# Antibody changes at the interface with a Hymenobacter protein

The target is a type I restriction enzyme R protein N-terminal domain-containing protein from Hymenobacter.

Target sequence: MYTSTSRLRADLLVKSEDGTTQLIIEAKKSSRADIVGVAQVIREQVTATVSSSYFLFISTQKFWLWPPLAMEPTYEGDTATLLERYVDLTKVPLITLGGREFELLIYSWLSSIIFKPATTLLEMPGQQWLVTTGLHPLIYKGYIHLEAEVG

Starting antibody Fv, numbered sequentially along each chain: VH: EVQLVESGGGLVQPGGSLRLSCAASGFDFSSKYIHWVRQAPGKGLEWVASIFPATGSTSYADSVKGRFTISADTSKNTAYLQMNSLRAEDTAVYYCARDKSLSDSPDGGGSIRGLAYWGQGTLVTVSS VL: DIQMTQSPSSLSASVGDRVTITCRASQSVYDFLAWYQQKPGKAPKLLIYSASSLQSGVPSRFSGSRSGTDFTLTISSLQPEDFATYYCQQFRSTPRTFGQGTKVEIK

Folding the sequences together gives this model.
């Protein structure tokens, strides 16, 4: 969330065992075509505080990944494919979730994949990018923080 | 379909200024990064600057910081490169470019970078 | 900044030859690498994205591969239209740096 006078808080973040923030996740319940522009503004504010992290922005339709020091996202994926193992999307369409419910669904996904070895992720539809983008070794067996201050 | 057309190149003296335009069509201009890439005669490709038009977020190569300004006018679907304090080493063909699309992915995702769309380029010559 | 070193800087080959061009990153870029072809007087053309994925409309004789920080563009059987200059570009980090290019000429 943004404020003019307080520290930024991320919806989720992952720290490696040495306490380094490796991944920052923002989630927004939106289906707007231009939502990646909002993500870019948020990412710029985050990198002013923590420049060494991957940044992941997840909307109800698409997600985008910025590796460290990239000014633009390098990977895009389908949110339904990312999350389909963690909720029956035929019964619970993502657009019907409240913002907190959406965030907790992302937490369920993150909690699951963070403990899977790379070989397992490479065999899971919709999850291979965690390995091929270089993110997985940084977050493997890391510590998930909800609603955490960035920095 | 997707089209990018550069204009505004020409001959200019050192220390002078020039503004390049990149007219875009066939896609949602406000939601795509637009890049300038240049190529000096007989040399390789060099990335110069990028903009995301919807937010005005920009980035620049160190070689042009402080001298060049990238901007966009979403009402005209046009990006601009304002080049000030021009030097002989700025002599190049200037291309505008856009990354590939990933609108339909059978695997639910993929890399969205790789400059798939290029204009034909506009020549800038900096010479006394 | 991530440096991209291409080799060779030029090569001569005959139609039908197998051609291999390499690009080495100064630090890991994972799969965030593209290959381009450029003919004289023309804009570059995207061949390979994500290190090994073939862009739509590009002939299957082109392929890309990665081993660590080393990337290879291979043309399995060179055709007359393949005489051009080839560039790699990393897009893991800003600035998105290009290799210096490899010119493929007729022997």
């Amino acid at each position: 969330m943004y404020t003019s006078t307080s520290r930024l808080r991320a919806d989720l973040l992952v720290k490696s065992e040495d306490g380094t923030t490796q991944l920052i996740i923002e989630a927004k319940k939106s289906s707007r075509a231009d939502i990646v522009g909002v993500a870019q503004v948020i990412r710029e504010q985050v990198t002013a505080t923590v420049s060494s992290s991957y940044f992941l922005f997840i909307s109800t339709q698409k997600f985008w990944l910025w590796p460290p020091l990239a000014m633009e996202p390098t990977y895009e994926g389908d949110t339904a494919t990312l999350l389909e193992r963690y909720v029956d999307l035929t019964k619970v369409p993502l657009i019907t979730l409240g913002g907190r419910e959406f965030e907790l669904l992302i937490y369920s996904w993150l909690s699951s994949i963070i403990f899977k070895p790379a070989t397992t992720l490479l065999e899971m539809p919709g999850q291979q990018w965690l390995v091929t983008t270089g993110l997985h070794p940084l977050i493997y067996k890391g510590y998930i923080h909800l609603e955490a201050e960035v920095g | 379909e997707v089209q990018l057309v550069e204009s505004g190149g020409g001959l200019v003296q050192p220390g002078g200024s020039l503004r390049l335009s990149c007219a875009a069509s066939g896609f949602d201009f406000s939601s795509k990064y637009i890049h300038w890439v240049r190529q000096a005669p007989g040399k390789g490709l060099e990335w110069v600057a990028s903009i995301f038009p919807a937010t005005g977020s920009t980035s620049y190569a160190d070689s042009v910081k402080g001298r060049f300004t990238i901007s966009a006018d979403t009402s005209k679907n046009t990006a601009y490169l304002q080049m000030n304090s021009l030097r002989a080493e700025d002599t190049a063909v200037y291309y505008c470019a856009r990354d590939k699309s990933l609108s339909d992915s059978p695997d639910g995702g993929g890399s969205i970078r790789g400059l798939a769309y290029w204009g034909q380029g506009t020549l800038v010559t900096v010479s006394s | 900044d991530i440096q991209m070193t291409q080799s060779p800087s030029s090569l001569s080959a005959s139609v039908g030859d197998r051609v291999t061009i390499t690009c080495r990153a100064s630090q890991s870029v994972y799969d965030f690498l593209a290959w381009y072809q450029q003919k004289p007087g023309k804009a570059p053309k995207l061949l390979i994205y994500s290190a090994s994925s073939l862009q739509s409309g590009v002939p299957s004789r082109f392929s890309g591969s990665r081993s660590g920080t080393d990337f290879t563009l291979t043309i399995s059987s060179l055709q007359p239209e393949d005489f051009a200059t080839y560039y790699c570009q990393q897009f893991r980090s800003t600035p998105r740096t290009f290799g210096q290019g490899t010119k493929v000429e007729i022997k």

All structures and binding outcomes here are computed, not measured.

## The heavy loops and light CDR-L1

If the starting design acquires heavy T58->S / heavy D107->S / light D31->G, which way does binding move?

Prediction: Upward. Heavy T58 in CDR-H2 grazes target M71, and heavy D107 in CDR-H3 grazes target T81 and G126; neither serine keeps a steady contact. Light 31 brushes target T132 before and after. Shedding negative charge may suit this acidic surface, though no change is tested alone. This candidate becomes the reference, the best design so far.

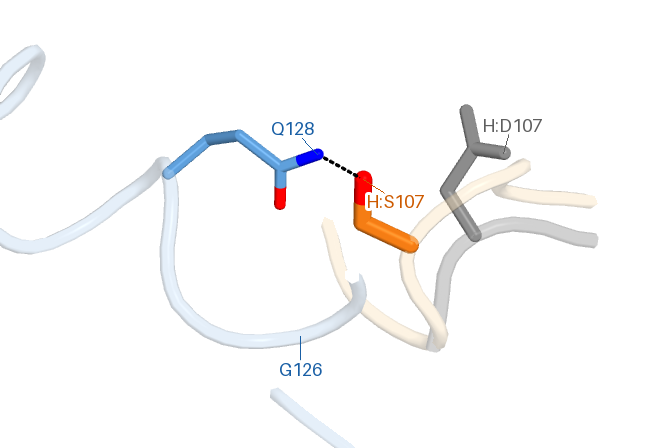
Heavy D107->S near target G126 and Q128, with the old side chain gray, the new one orange and target residues blue. In every panel, a dashed line is a polar contact in that particular model; some don't hold up in repeat predictions, and the text doesn't count them.

Is binding lower or higher after light F32->Y?

Prediction: Much lower. The CDR-L1 phenylalanine lies against target P67, T74 and T133. Tyrosine keeps that packing and adds hydrogen bonds to target T74 and the backbone of T133, so the contacts do not explain the loss. Perhaps burying the hydroxyl costs more than its bonds repay.

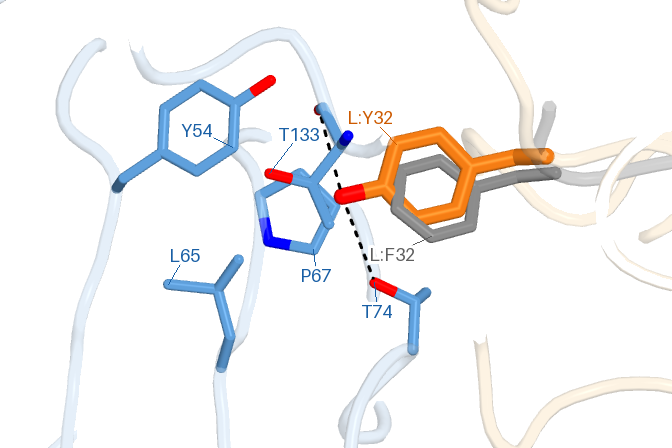
Light F32->Y with target Y54, L65, P67, T74 and T133.

## Around target P67 to T74

Does heavy Y33->F / light R96->Q gain or lose affinity relative to the reference?

Prediction: It loses heavily, with no reliable model of the complex. In the reference, heavy Y33 in CDR-H1 hydrogen-bonds to target Q40 and rests on E72 and P73, while light R96 in CDR-L3 forms a salt bridge with target E72. The candidate removes both the hydroxyl and the charge, and either could matter.

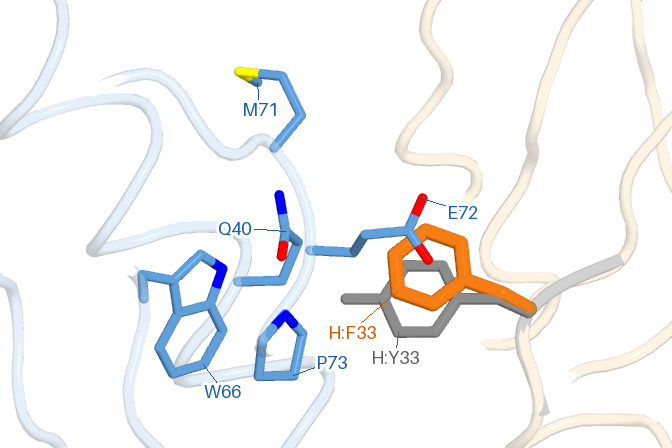
Heavy Y33->F, overlaid on the reference pose, with target Q40, W66, M71, E72 and P73.

Up, down or flat: binding after light F32->R?

Prediction: Sharply down, and the antibody cannot be placed with confidence. A flexible, charged chain replaces the ring against target P67, T74 and T133. Together with the tyrosine result, this suggests the site prefers a nonpolar side chain.

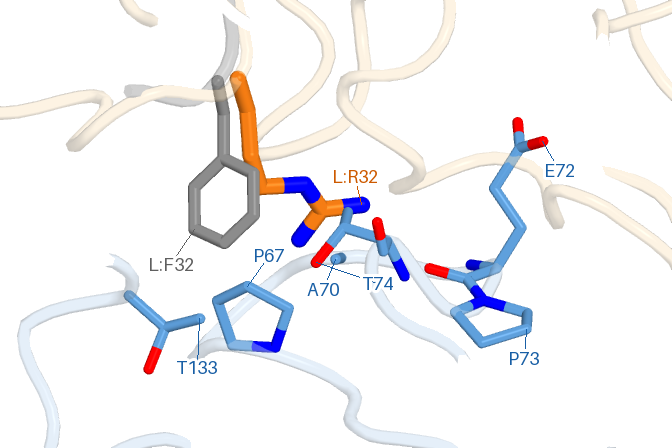
Light F32->R, overlaid on the reference pose, with target P67, T74, T133 and neighbours.

## CDR-H3 and the neighbouring light loops

Keep, cut or indifferent: heavy G109->D / light Y30->R / light G31->F?

Prediction: Cut; binding worsens greatly and no dependable pose emerges. Heavy G109 skims target Y75, E76 and G77, where an aspartate could meet charge repulsion. Light Y30 gives up a ring lying on target T133 and G134, and light 31 gains bulk beside target T132. These effects cannot be separated.

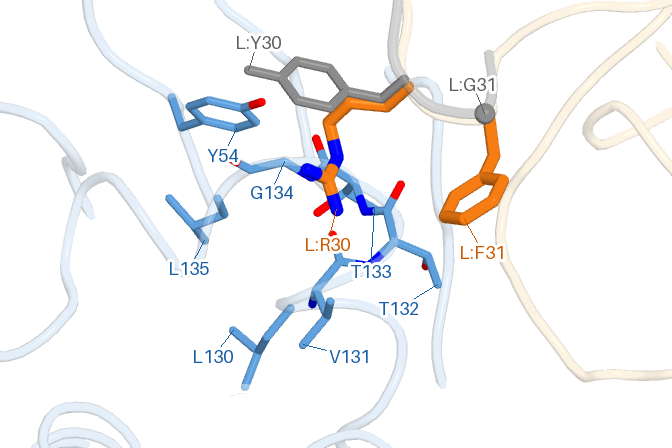
Light Y30->R / light G31->F, overlaid on the reference pose, with target Y54 and L130 through L135.

Is binding increased, decreased or unchanged by heavy S111->V?

Prediction: Increased. The CDR-H3 serine only brushes target T74 and Y75. Valine makes a backbone-to-backbone hydrogen bond with target E76, and the backbone of heavy L102 now bonds to E76 too. Valine favours an extended conformation, which may help the loop pair with this target strand. This becomes the reference.

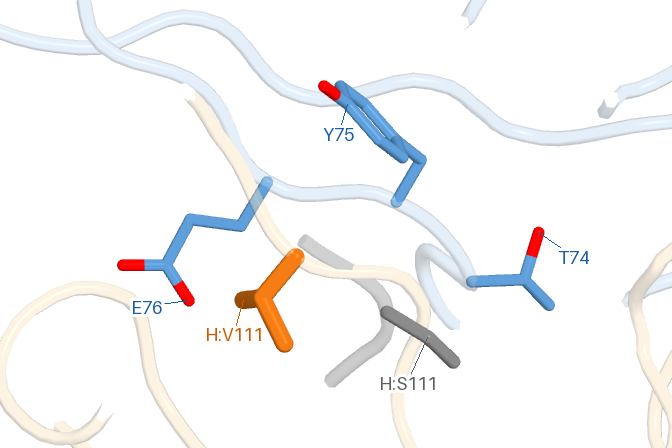
Heavy S111->V with target T74, Y75 and E76.

Which way does binding move with heavy S107->D / light F91->S / light T94->S?

Prediction: Far downward, with no trustworthy pose. In CDR-L3, light F91 presses on target T74, while light T94 hydrogen-bonds to the backbone of target L69 and M71 and packs against M71. Serines offer less packing surface at both sites. Heavy 107, which has no steady contact, also regains its charge, so the cause is unresolved.

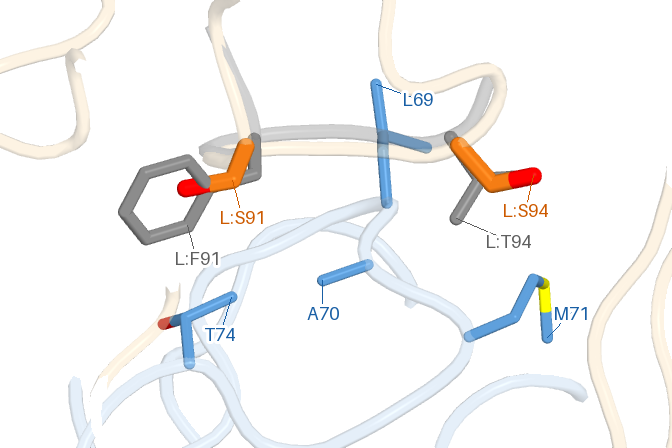
Light T94->S / light F91->S, overlaid on the reference pose, with target L69, A70, M71 and T74.

Is binding lower or higher after heavy S101->P / heavy R113->Y?

Prediction: Much lower, and the bound arrangement is uncertain. Heavy R113 packs against target P73 and T74, pairs backbones with T74 and forms a salt bridge with E76, which tyrosine cannot supply. Heavy S101 only grazes target E76, but proline could also distort CDR-H3.

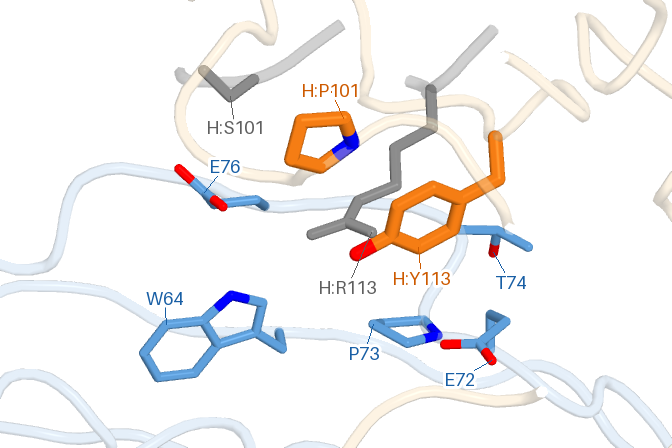
Heavy R113->Y / heavy S101->P with target W64, E72, P73, T74 and E76.

## Around target T132 to G134

With heavy V111 now present, does light F32->Y gain or lose affinity?

Prediction: It loses affinity, though less severely than before. Tyrosine again keeps the packing on target P67, T74 and T133 and hydrogen-bonds to T74 and the T133 backbone. In both backgrounds, extra hydrogen bonds fail to improve the design.

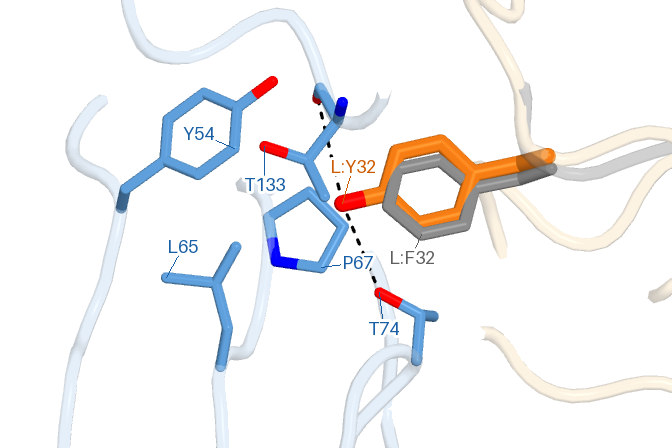
Light F32->Y with target Y54, L65, P67, T74 and T133.

Up, down or flat: binding after heavy S57->K / light Y30->F / light G31->D?

Prediction: Flat. In CDR-H2, heavy K57 turns a glancing contact with target E44 into a salt bridge. Light F30 preserves the packing on target T133 and G134, but light D31 loses glycine's backbone bond to target T132. CDR-H3 also trades contacts: heavy G108 and G110 gain backbone bonds to target D78 and E76, while heavy L102 loses contacts with target K62, E76 and G77. Gains and losses may cancel, and the reference stays.

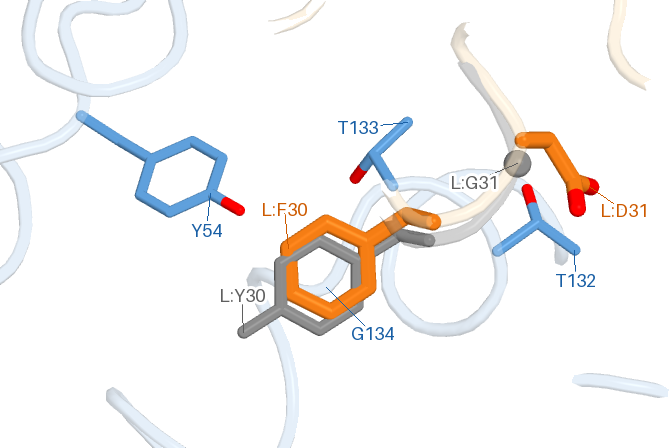
Light Y30->F / light G31->D with target Y54, T132, T133 and G134.

Keep, cut or indifferent: heavy I112->F / light S93->T?

Prediction: Keep; binding improves. Heavy I112 in CDR-H3 rests on target Y75, and the larger phenylalanine keeps that contact while reaching T132 and T133. Light 93 in CDR-L3 lies against target L69 either way. The ring's wider reach is a plausible explanation, but it is not tested alone. Both changes enter the reference.

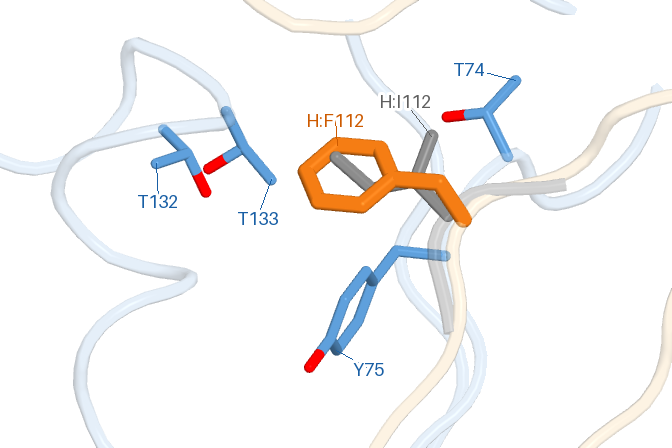
Heavy I112->F with target T74, Y75, T132 and T133.

## Heavy CDR-H1 and CDR-H2

Is binding increased, decreased or unchanged by heavy Y33->T / heavy F52->V / heavy S57->G?

Prediction: Greatly decreased, with no reliable placement. Heavy Y33 spans target Q40, E72 and P73; heavy F52 covers target D34, V36 and G37; and heavy S57 hydrogen-bonds to target E44 in this reference. Shrinking them all probably leaves gaps against the target helix, though their shares are unknown.

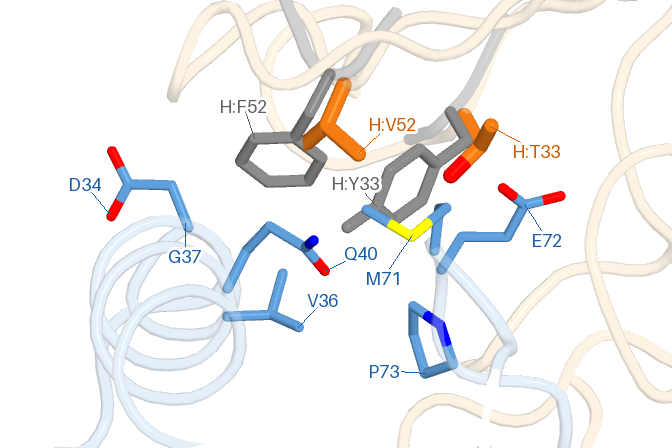
Heavy Y33->T / heavy F52->V, overlaid on the reference pose, with target D34, V36, G37, Q40, E72 and P73 among the residues drawn.

Which way does binding move with heavy S31->R / heavy S59->L / heavy V111->I?

Prediction: Steeply downward, leaving the pose in doubt. Heavy S31 sits against target A33 and D34, heavy S59 against target M71, and heavy V111 pairs backbones with target E76. Every replacement is larger, so crowding at any of these sites could be responsible.

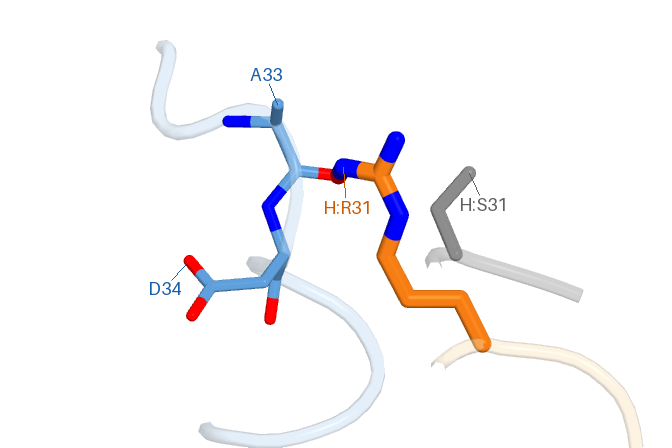
Heavy S31->R with target A33 and D34.

Is binding lower or higher after heavy Y33->W?

Prediction: Much lower, with no convincing complex. Tryptophan is aromatic, but its larger ring system may fit poorly on target E72 and P73, and it lacks the hydroxyl that reaches target Q40.

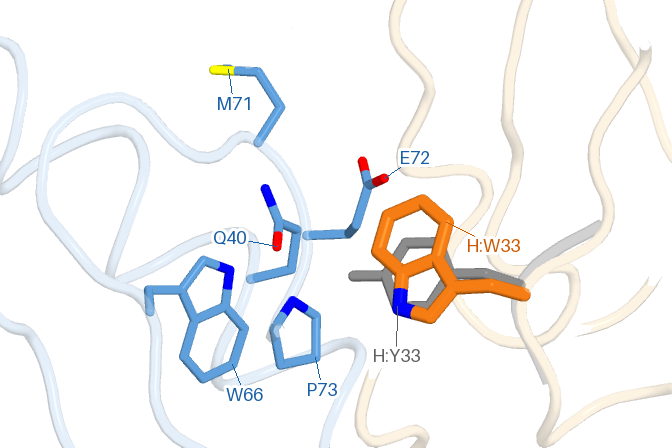
Heavy Y33->W, overlaid on the reference pose, with target Q40, W66, M71, E72 and P73.

Does heavy S50->T gain or lose affinity?

Prediction: Neither. Serine and threonine both make only marginal contact with target E72, so the added methyl group seems to matter little. The reference keeps serine.

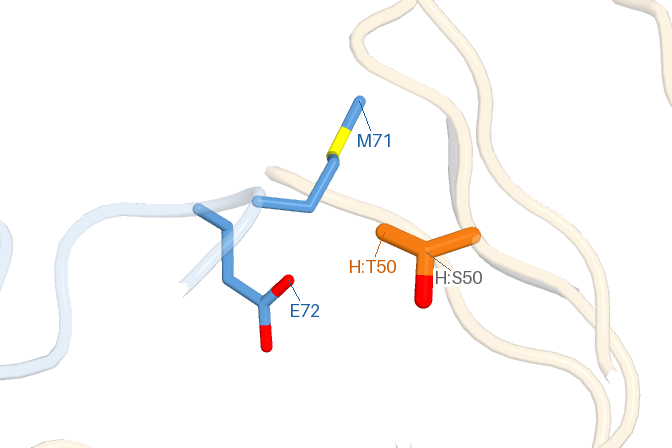
Heavy S50->T with target M71 and E72.

Up, down or flat: binding after heavy Y33->G?

Prediction: Far down, again without a dependable pose. Glycine removes both the ring on target E72 and P73 and the hydroxyl bonded to Q40. Since larger and smaller replacements both fare badly, the site appears to need tyrosine's particular shape and chemistry.

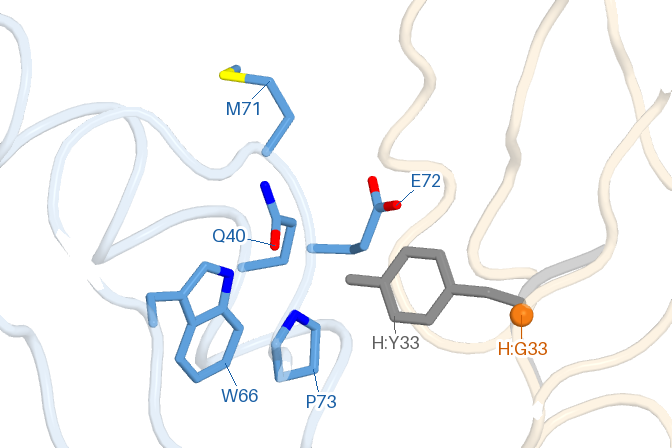
Heavy Y33->G, overlaid on the reference pose, with target Q40, W66, M71, E72 and P73.

## What this target wants from a binder

The best design carries heavy T58->S / heavy D107->S / heavy S111->V / heavy I112->F / light D31->G / light S93->T. It is predicted to bind far better than the start, with a confidently modelled interface.

Its sequence: VH: EVQLVESGGGLVQPGGSLRLSCAASGFDFSSKYIHWVRQAPGKGLEWVASIFPATGSSSYADSVKGRFTISADTSKNTAYLQMNSLRAEDTAVYYCARDKSLSDSPSGGGVFRGLAYWGQGTLVTVSS VL: DIQMTQSPSSLSASVGDRVTITCRASQSVYGFLAWYQQKPGKAPKLLIYSASSLQSGVPSRFSGSRSGTDFTLTISSLQPEDFATYYCQQFRTTPRTFGQGTKVEIK

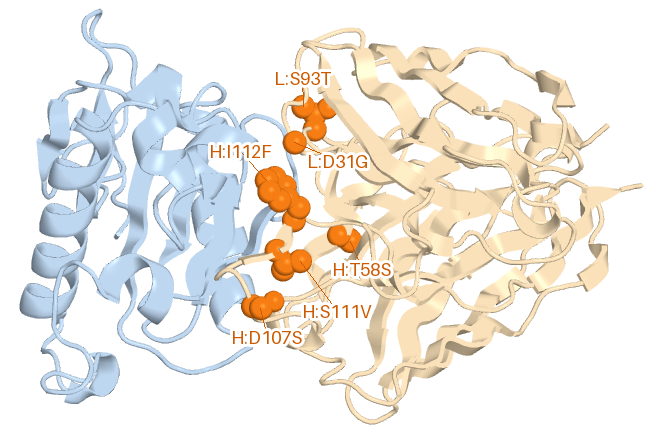
The whole final complex, with the target pale blue, the binder pale orange and side chains that differ from the start as orange spheres.

The predictions favor tyrosine at heavy 33, linking target Q40 with E72 and P73, and phenylalanine at light 32, against target P67, T74 and T133. They favor valine at heavy 111, in a CDR-H3 that pairs backbones with target T74, E76 and D78.

Evidence from combined changes is less direct. It supports rings at heavy 52, heavy 112, light 30 and light 91, and threonine at light 94. It also supports arginines at light 96 and heavy 113, facing target E72 and E76.

The predictions argue against replacing heavy Y33 or adding polarity at light 32. More tentatively, they discourage acidic residues at heavy 107 and 109 and added bulk around heavy 31 and 59. A new hydrogen bond or salt bridge does not by itself ensure better predicted binding.